# An antibody Fv against a bacterial ABC transporter substrate-binding protein

The target is a bacterial ABC transporter substrate-binding protein, or one domain of it: GNLKGVKVAFLYIDYPFGQEPLGILKTLAQKEGFDLQLFPYPLPGNDQTSAWTQIRRLNPDWIVSWSFSNMHVIALREMRRNGIPVEKYIA

The starting Fv, numbered sequentially along each chain: VH: EVQLQQSGAELVKAGASVKLSCPASGLPSPNYHIHWVKQRPEQGLEWIGRIQMKIGLEKFDPKFQGKATITADTSSNTAYLQLSSLTSEDTAVYYCARKIGDGMDYWGQGTTLTVSS VL: DIQMTQSSSSFSVSLGDRVTITCKATEDVKDDLAWYQQKPGSAPRLLISGADELETGVPSRFSGSGSGKDYTLSITSLQTEDVATYYCQQYHSGPGTFGGGTKLEIK

This is the structural model for those sequences.
């Protein structure tokens, strides 16, 4: 659809695996005109609190996440704790 | 502690170009944007543009397209603002500011640019 | 682009006053709104984000409110150090835009 002006938060583990989509996301942001903001969290991925606090304050339209599978469970807990609708989350 | 240590005042002739720097320190990763804001004497704040420091993704206010160029050097955590074809309308204080998530929480001290005829 | 209007460019105020500064957007900004304070010769200082969330170190006499297109910064019991120019900024769409500013001046 039309992504121009849409706020997109990219949540990722700050490790080479988690950083793999950055090139594609940059290209898509340039092409489609969405506002891309980056929210890394450190290894081992169980402490995502600071990232989620800032995501809540940003109030993005979409949250795109790239991490190891168990970290998505933590992300969903943080999303619930911060009152963010699960339908905004794209793994 | 986060610090944005902007380059010193510039006096530049009309028609020339200038490159202002915004080295950042105290930040653990380049996951932030650096924004550039113009303020002419006794006037309000004008957003020029921004750059995402890790991936180099930039965006400008349309009225500064062709006037301003924003770049980043990730090895030195420095953002740059280049202004071309300077006129008296470019005489202003230029601020850089950091943004993660919501508002711009850290600001540089500003660089005063004076354009002489 | 969303335009931000601060209807008053200046207010004459007295110490101890309750001061209310308004900011109007051309579109709903969904509480994605910040307030900044700027004193002469200094960079702006972030006071409030998310329309009503005080930044660390900002005195509790400052508060933000509003929703949709209409937002307010309030200062209760104005102090001498609060004499400054105040700007709103939306960050809902695009990189964000500033209001024109409201300067507080002592009577």
């Amino acid at each position: 659809g039309n992504l121009k002006g849409v706020k997109v938060a990219f949540l990722y583990i700050d490790y080479p695996f988690g950083q793999e989509p950055l090139g594609i996301l940059k290209t898509l942001a340039q092409k489609e005109g969405f506002d891309l903001q980056l929210f890394p969290y450190p290894l081992p991925g169980n402490d995502q609190t600071s990232a989620w606090t800032q995501i809540r304050r940003l109030n993005p339209d979409w949250i795109v996440s790239w991490s190891f599978s168990n970290m998505h469970v933590i992300a969903l807990r943080e999303m619930r704790r911060n009152g963010i609708p699960v339908e905004k989350y794209i793994a | 502690e986060v610090q944005l240590q902007q380059s010193g005042a510039e006096l530049v002739k009309a028609g020339a170009s200038v490159k202002l720097s915004c080295p950042a320190s105290g930040l653990p990763s380049p996951n932030y944007h650096i924004h550039w804001v113009k303020q002419r004497p006794e006037q309000g704040l004008e957003w020029i543009g921004r750059i995402q420091m890790k991936i180099g993704l930039e965006k400008f206010d349309p009225k500064f397209q062709g006037k301003a160029t924003i770049t980043a050097d990730t090895s030195s955590n420095t953002a740059y603002l280049q202004l071309s074809s300077l006129t008296s309308e470019d005489t202003a204080v230029y601020y850089c500011a950091r943004k993660i998530g919501d508002g711009m929480d850290y600001w540089g001290q500003g660089t005063t640019l004076t354009v002489s005829s | 682009d969303i335009q931000m209007t601060q209807s008053s460019s200046s207010f004459s105020v007295s110490l101890g006053d309750r001061v209310t500064i308004t900011c109007k957007a051309t579109e709903d900004v969904k509480d994605d709104l910040a307030w900044y304070q700027q004193k002469p010769g200094s960079a702006p200082r972030l006071l409030i984000s998310g329309a009503d969330e005080l930044e660390t170190g900002v005195p509790s006499r400052f508060s933000g409110s509003g929703s949709g297109k209409d937002y307010t910064l309030s200062i209760t019991s104005l102090q001498t150090e609060d004499v400054a120019t105040y700007y709103c900024q939306q960050y809902h769409s695009g990189p964000g835009t500033f209001g024109g500013g409201t300067k507080l001046e002592i009577k």

Every statement about binding is inferred from computed structures, and nothing has been measured.

## CDR-H2 and CDR-L1

The first variant is VH I55→L. This CDR-H2 isoleucine rests against target L22 and K26, with a backbone hydrogen bond to K26. Binding is expected to stay level with the starting design. Leucine keeps both interactions with K26 and trades L22 for target L38, so either aliphatic shape seems to fit. I55 stays.

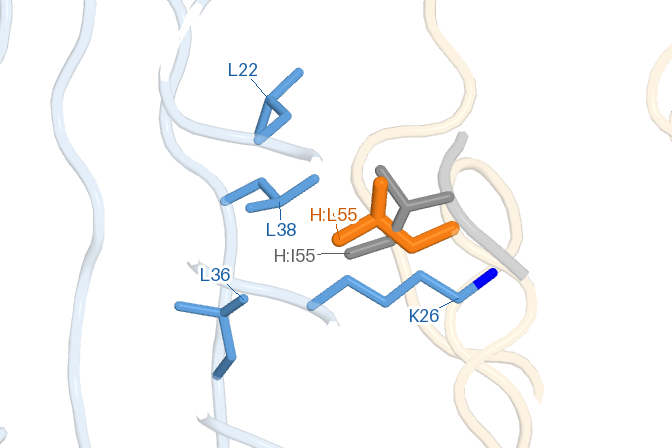
VH I55→L near target L22, K26, L36 and L38, with the old side chain gray, the new one orange and the target blue. Only one of the repeated predictions is pictured each time, with dashes for its possible hydrogen bonds; the text counts only contacts that most of the models share.

In CDR-L1, VL D32→Y replaces an aspartate that forms a salt bridge with target K7 and touches target N59. It would seem that this leaves predicted affinity higher. Tyrosine lies against K7 and hydrogen-bonds to the N59 backbone. Lysine has a long hydrocarbon stem, and covering it with a ring may be worth more than pairing with its charge. This variant becomes the working design.

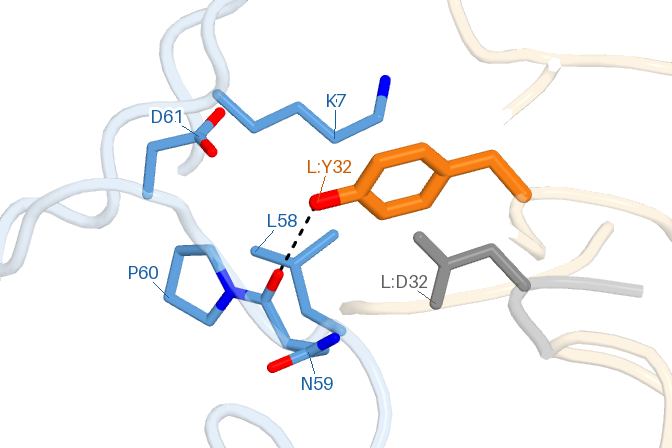
VL D32→Y with target K7 and L58 to D61.

VH S29→V/Q52→M alters a CDR-H1 serine that grazes target P40 and a CDR-H2 glutamine that leans on target L38. Under this pair, predicted binding is much worse. The complex cannot be placed reliably, so there are no new contacts to interpret, and neither substitution can be singled out. Both are dropped.

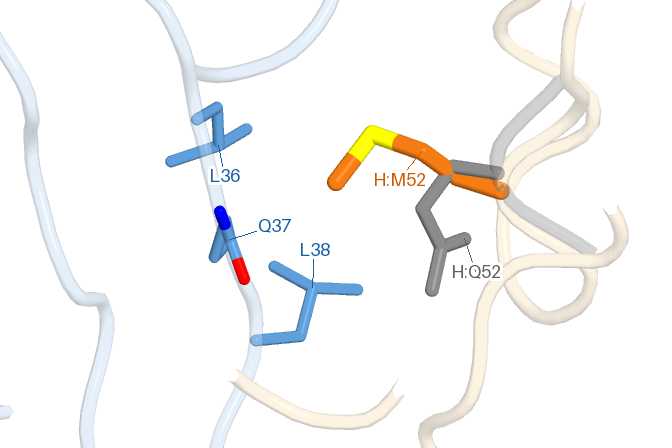
VH Q52→M with target L36, Q37 and L38.

Next comes VL D31→N, at a CDR-L1 position with no lasting target contact. The predicted outcome is essentially no change. Asparagine also stays clear of the target, which suggests that this charge matters little. Elsewhere VL S93 settles against target K4, without evident benefit. D31 is retained.

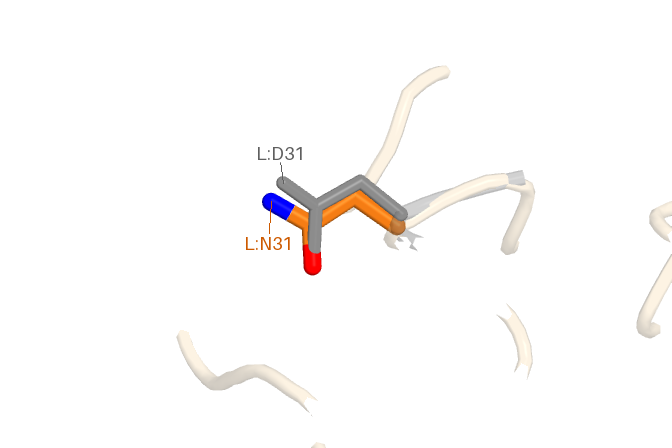
VL D31→N, with no target residue close enough to draw.

VL Y32→H puts a smaller ring in place of the tyrosine that meets target K7 and the N59 backbone. Taken on its own, it appears to disfavor binding in the prediction. Histidine makes the same contacts, so these do not explain the loss; perhaps its smaller, more polar ring covers the lysine less well. Y32 stays.

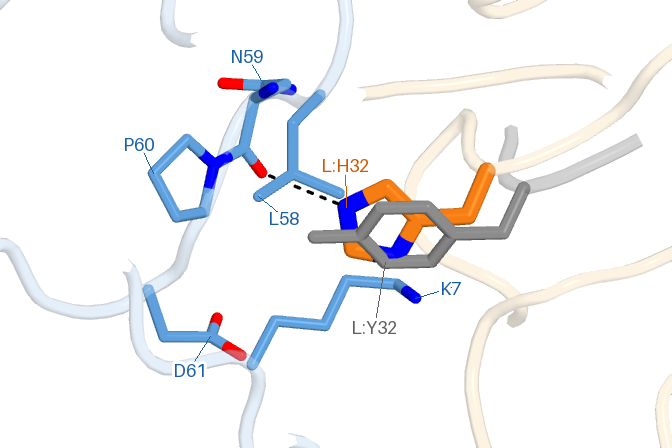
VL Y32→H with target K7 and L58 to D61.

## CDR-H3 and CDR-L3

VH G101→E adds a side chain to a CDR-H3 glycine whose backbone hydrogen-bonds to target Q37. For this binder, it is predicted to hinder binding severely. Glutamate touches target Q54, but the Q37 bond disappears, VH I100 leaves Q54, and VL Y32 loses both K7 and N59. Such widespread losses suggest that the side chain finds no room and shifts the whole Fv. Glycine is kept.

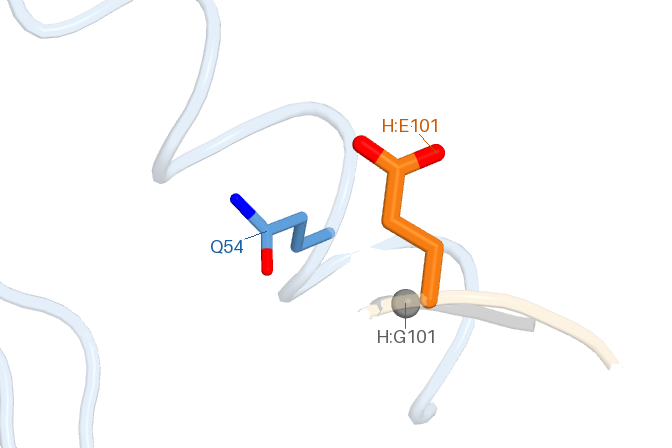
VH G101→E with target Q54, the old binder laid onto the new pose.

VL H92→K changes a CDR-L3 histidine that only brushes target G5 and K7. Binding is expected to stay level with the working design. Lysine makes equally faint contact, so the side chain probably contributes little here. H92 remains.

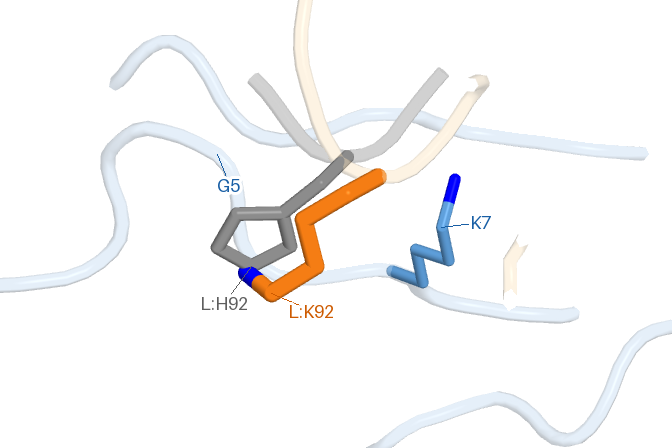
VL H92→K with target G5 and K7.

## CDR-H2 and the VL loops

VH K54→R/VL Y32→W enlarges both the CDR-H2 lysine lying across target L22 and L38 and the tyrosine at target K7 and N59. It would seem that the pair leaves predicted affinity lower. Arginine keeps both leucines and adds a hydrogen bond to target Y12 and a salt bridge to target D14. Tryptophan stays on K7 but bonds to the backbone of target L58 instead of N59. Added polar contacts need not mean a better fit, although either substitution could be responsible. Neither is kept.

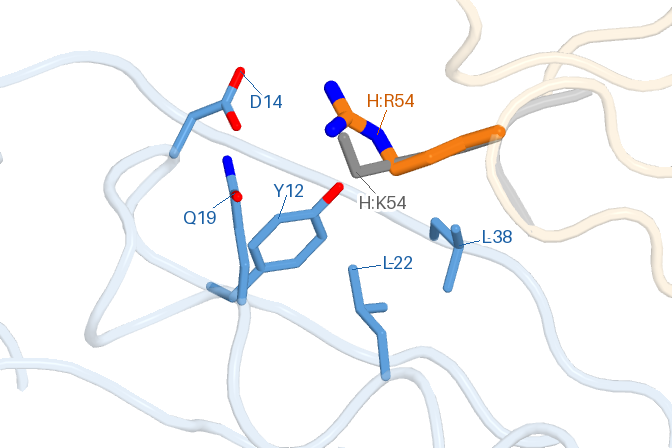
VH K54→R with target Y12, D14, Q19, L22 and L38.

VH L57→Y replaces a CDR-H2 leucine nestled among target K26, A29 and Q30, on a helix, and L36, on a strand. Under this substitution, predicted binding is far worse. No dependable binding geometry emerges. The likely reason is that a niche suited to leucine cannot take a long, rigid ring. L57 stays.

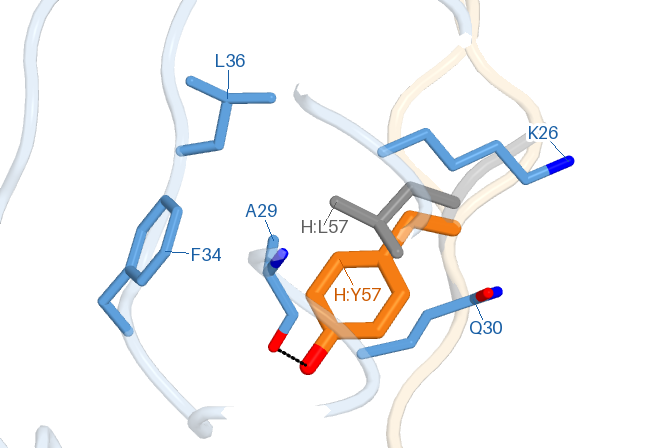
VH L57→Y with target K26, A29, Q30, F34 and L36.

VH G56→E/VL S93→R puts charges at a CDR-H2 glycine that skims target K26 and a CDR-L3 serine that skims target K4 and G5. The predicted outcome is about the same binding. Glutamate still hardly reaches K26. Arginine touches G5, hydrogen-bonds to its backbone and forms a salt bridge with target D61, while VL Y32 gains contact with target N59. Exposed polar contacts may only repay the cost of displacing water, or the substitutions may offset each other. The working design is unchanged.

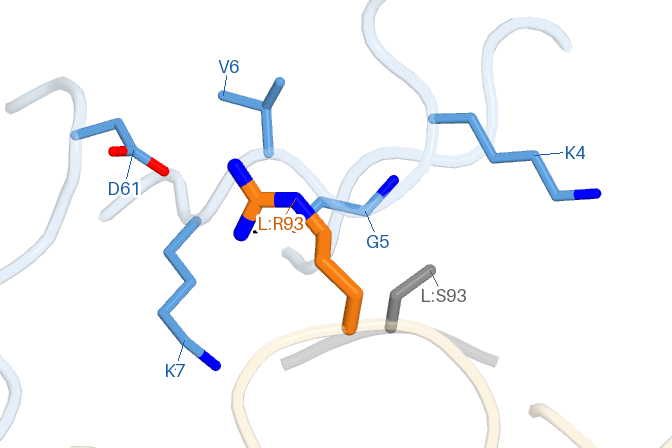
VL S93→R with target K4 to K7 and D61.

VH Q52→Y places a ring where glutamine meets target L38. Taken on its own, it appears to disfavor binding strongly in the prediction. The Fv has no well-defined position on the target, as with the earlier pair containing methionine here. The site may need glutamine's particular shape and polar tip. Q52 is retained.

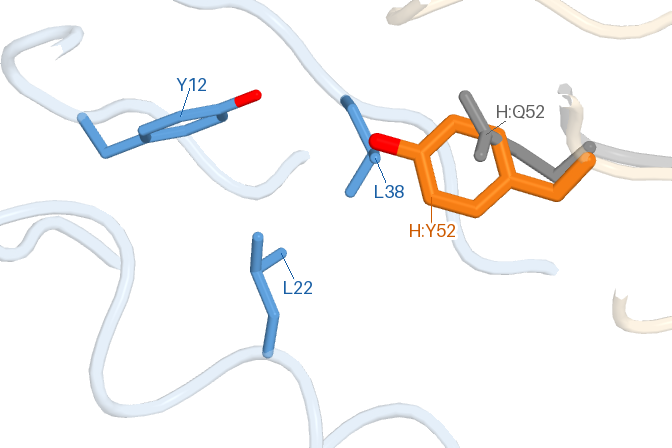
VH Q52→Y with target Y12, L22 and L38, the variant laid onto the earlier design's pose.

## The loops facing target Q37, R57 and K4 to K7

VH K99→H/VL S93→N changes a CDR-H3 lysine that scarcely reaches target Q37 and the serine at the edge of target K4 and G5. For this binder, the pair is predicted to help binding. Histidine hydrogen-bonds to Q37, while asparagine sits against K4 and G5 and bonds to the G5 backbone. Compact polar side chains seem to turn marginal contacts into useful ones, though the credit cannot be divided. Both enter the working design.

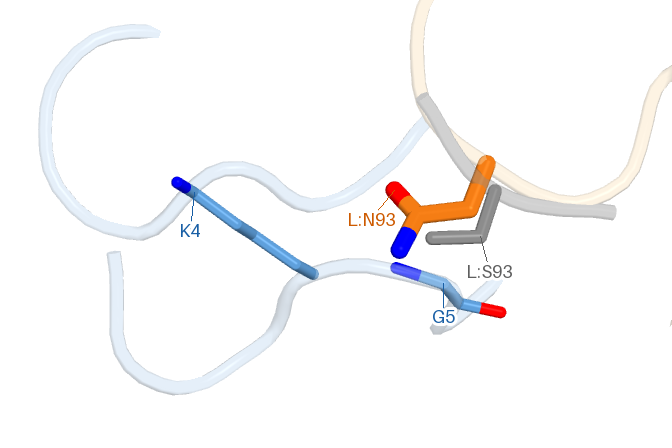
VL S93→N with target K4 and G5.

VH D102→A trims a CDR-H3 aspartate that rests against target R57; their salt bridge from the starting design is already absent. Binding is expected to increase relative to the working design. Alanine keeps the R57 contact. Plausibly it avoids stripping water from an unpaired carboxylate, while VL E53 and E55 supply the arginine's charge partners. A102 is carried forward.

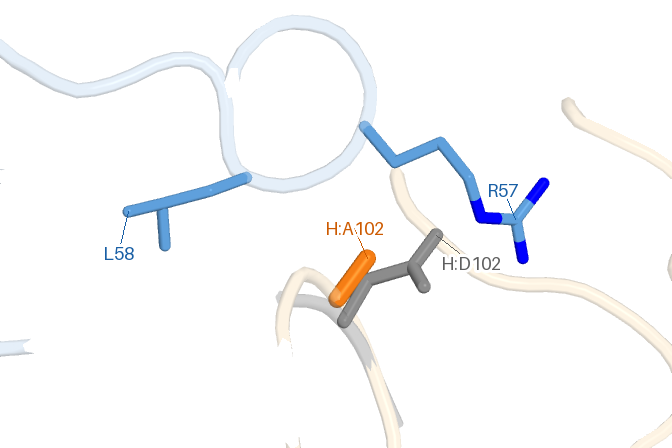
VH D102→A with target R57 and L58.

VL Y32→H/N93→S replaces the tyrosine against target K7 and N59 and the asparagine against target K4 and G5. It would seem that this leaves predicted affinity much lower. Histidine holds K7 and bonds to the target backbone at L58 and N59, but serine only grazes G5. VL H92 trades G5 for a backbone bond to K7, VH N31 loses target L38, and VH L57 loses target A29. The drop exceeds that for histidine alone, hinting that N93 matters, although the backgrounds differ. Both substitutions are discarded.

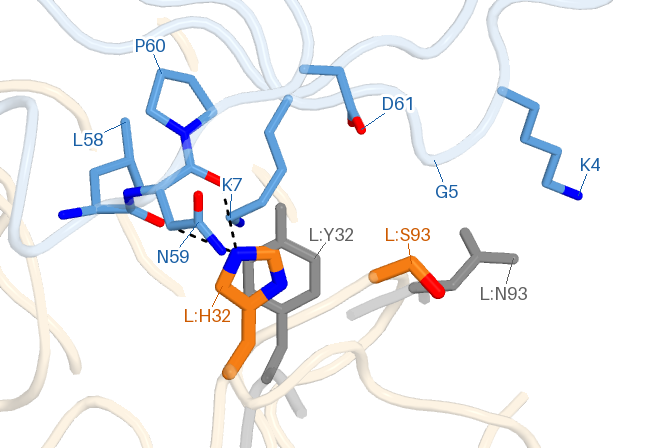
VL Y32→H/N93→S with target K4, G5, K7 and L58 to D61.

VL Y32→Q swaps the ring at target K7 and N59 for a flexible amide. Under this substitution, predicted binding is far worse. Glutamine touches target K7, L58 and N59 and bonds to the L58 and N59 backbone. New hydrogen bonds also join VH N31 to target Y12, VL K30 to N59, and VL Y91 to target R57. However, VH N31 and K54 lose target L38, and VH L57 loses target A29. Tyrosine may therefore hold the Fv at an angle that keeps VH seated. Y32 stays.

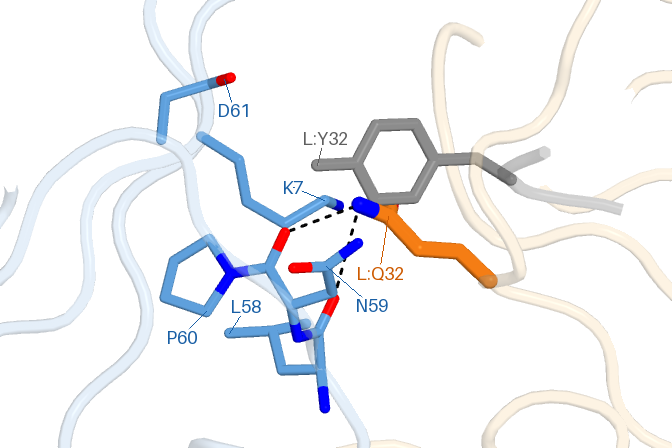
VL Y32→Q with target K7 and L58 to D61.

## The whole interface

The best design carries VH K99→H/D102→A and VL D32→Y/S93→N. Its interface is modelled confidently, and it is predicted to bind far better than the starting design.

Its sequence is: VH: EVQLQQSGAELVKAGASVKLSCPASGLPSPNYHIHWVKQRPEQGLEWIGRIQMKIGLEKFDPKFQGKATITADTSSNTAYLQLSSLTSEDTAVYYCARHIGAGMDYWGQGTTLTVSS VL: DIQMTQSSSSFSVSLGDRVTITCKATEDVKDYLAWYQQKPGSAPRLLISGADELETGVPSRFSGSGSGKDYTLSITSLQTEDVATYYCQQYHNGPGTFGGGTKLEIK

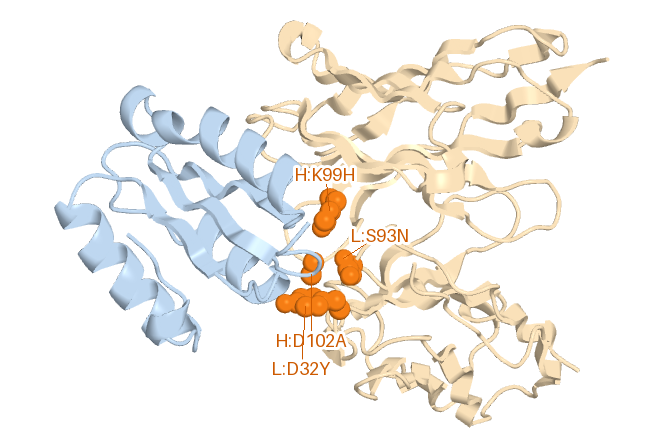
The final complex, with the target pale blue, the binder pale orange and side chains that differ from the start as orange spheres.

On the target surface formed by L22, K26, A29, L36 and L38, the predictions favor medium-sized aliphatic side chains: isoleucine or leucine at VH 55 and leucine at VH 57, with glutamine kept at VH 52. At target Q37 they favor glycine at VH 101. Histidine at VH 99 is favored jointly with asparagine at VL 93, which meets target K4 and G5.

The target's basic residues do not all need an opposite charge. Tyrosine at VL 32 is preferred against target K7 and N59, and alanine at VH 102 against target R57. Salt bridges from VL E53 and E55 to the target's R56–R57 patch, and from VH R50 and K59 to target D35, are present in the final model, but their value is untested.

The predictions argue against tyrosine at VH 52 or 57, glutamate at VH 101, and giving up tyrosine at VL 32. They also give little reason to chase extra hydrogen bonds or salt bridges, especially at the expense of VH contacts with target L38 and A29.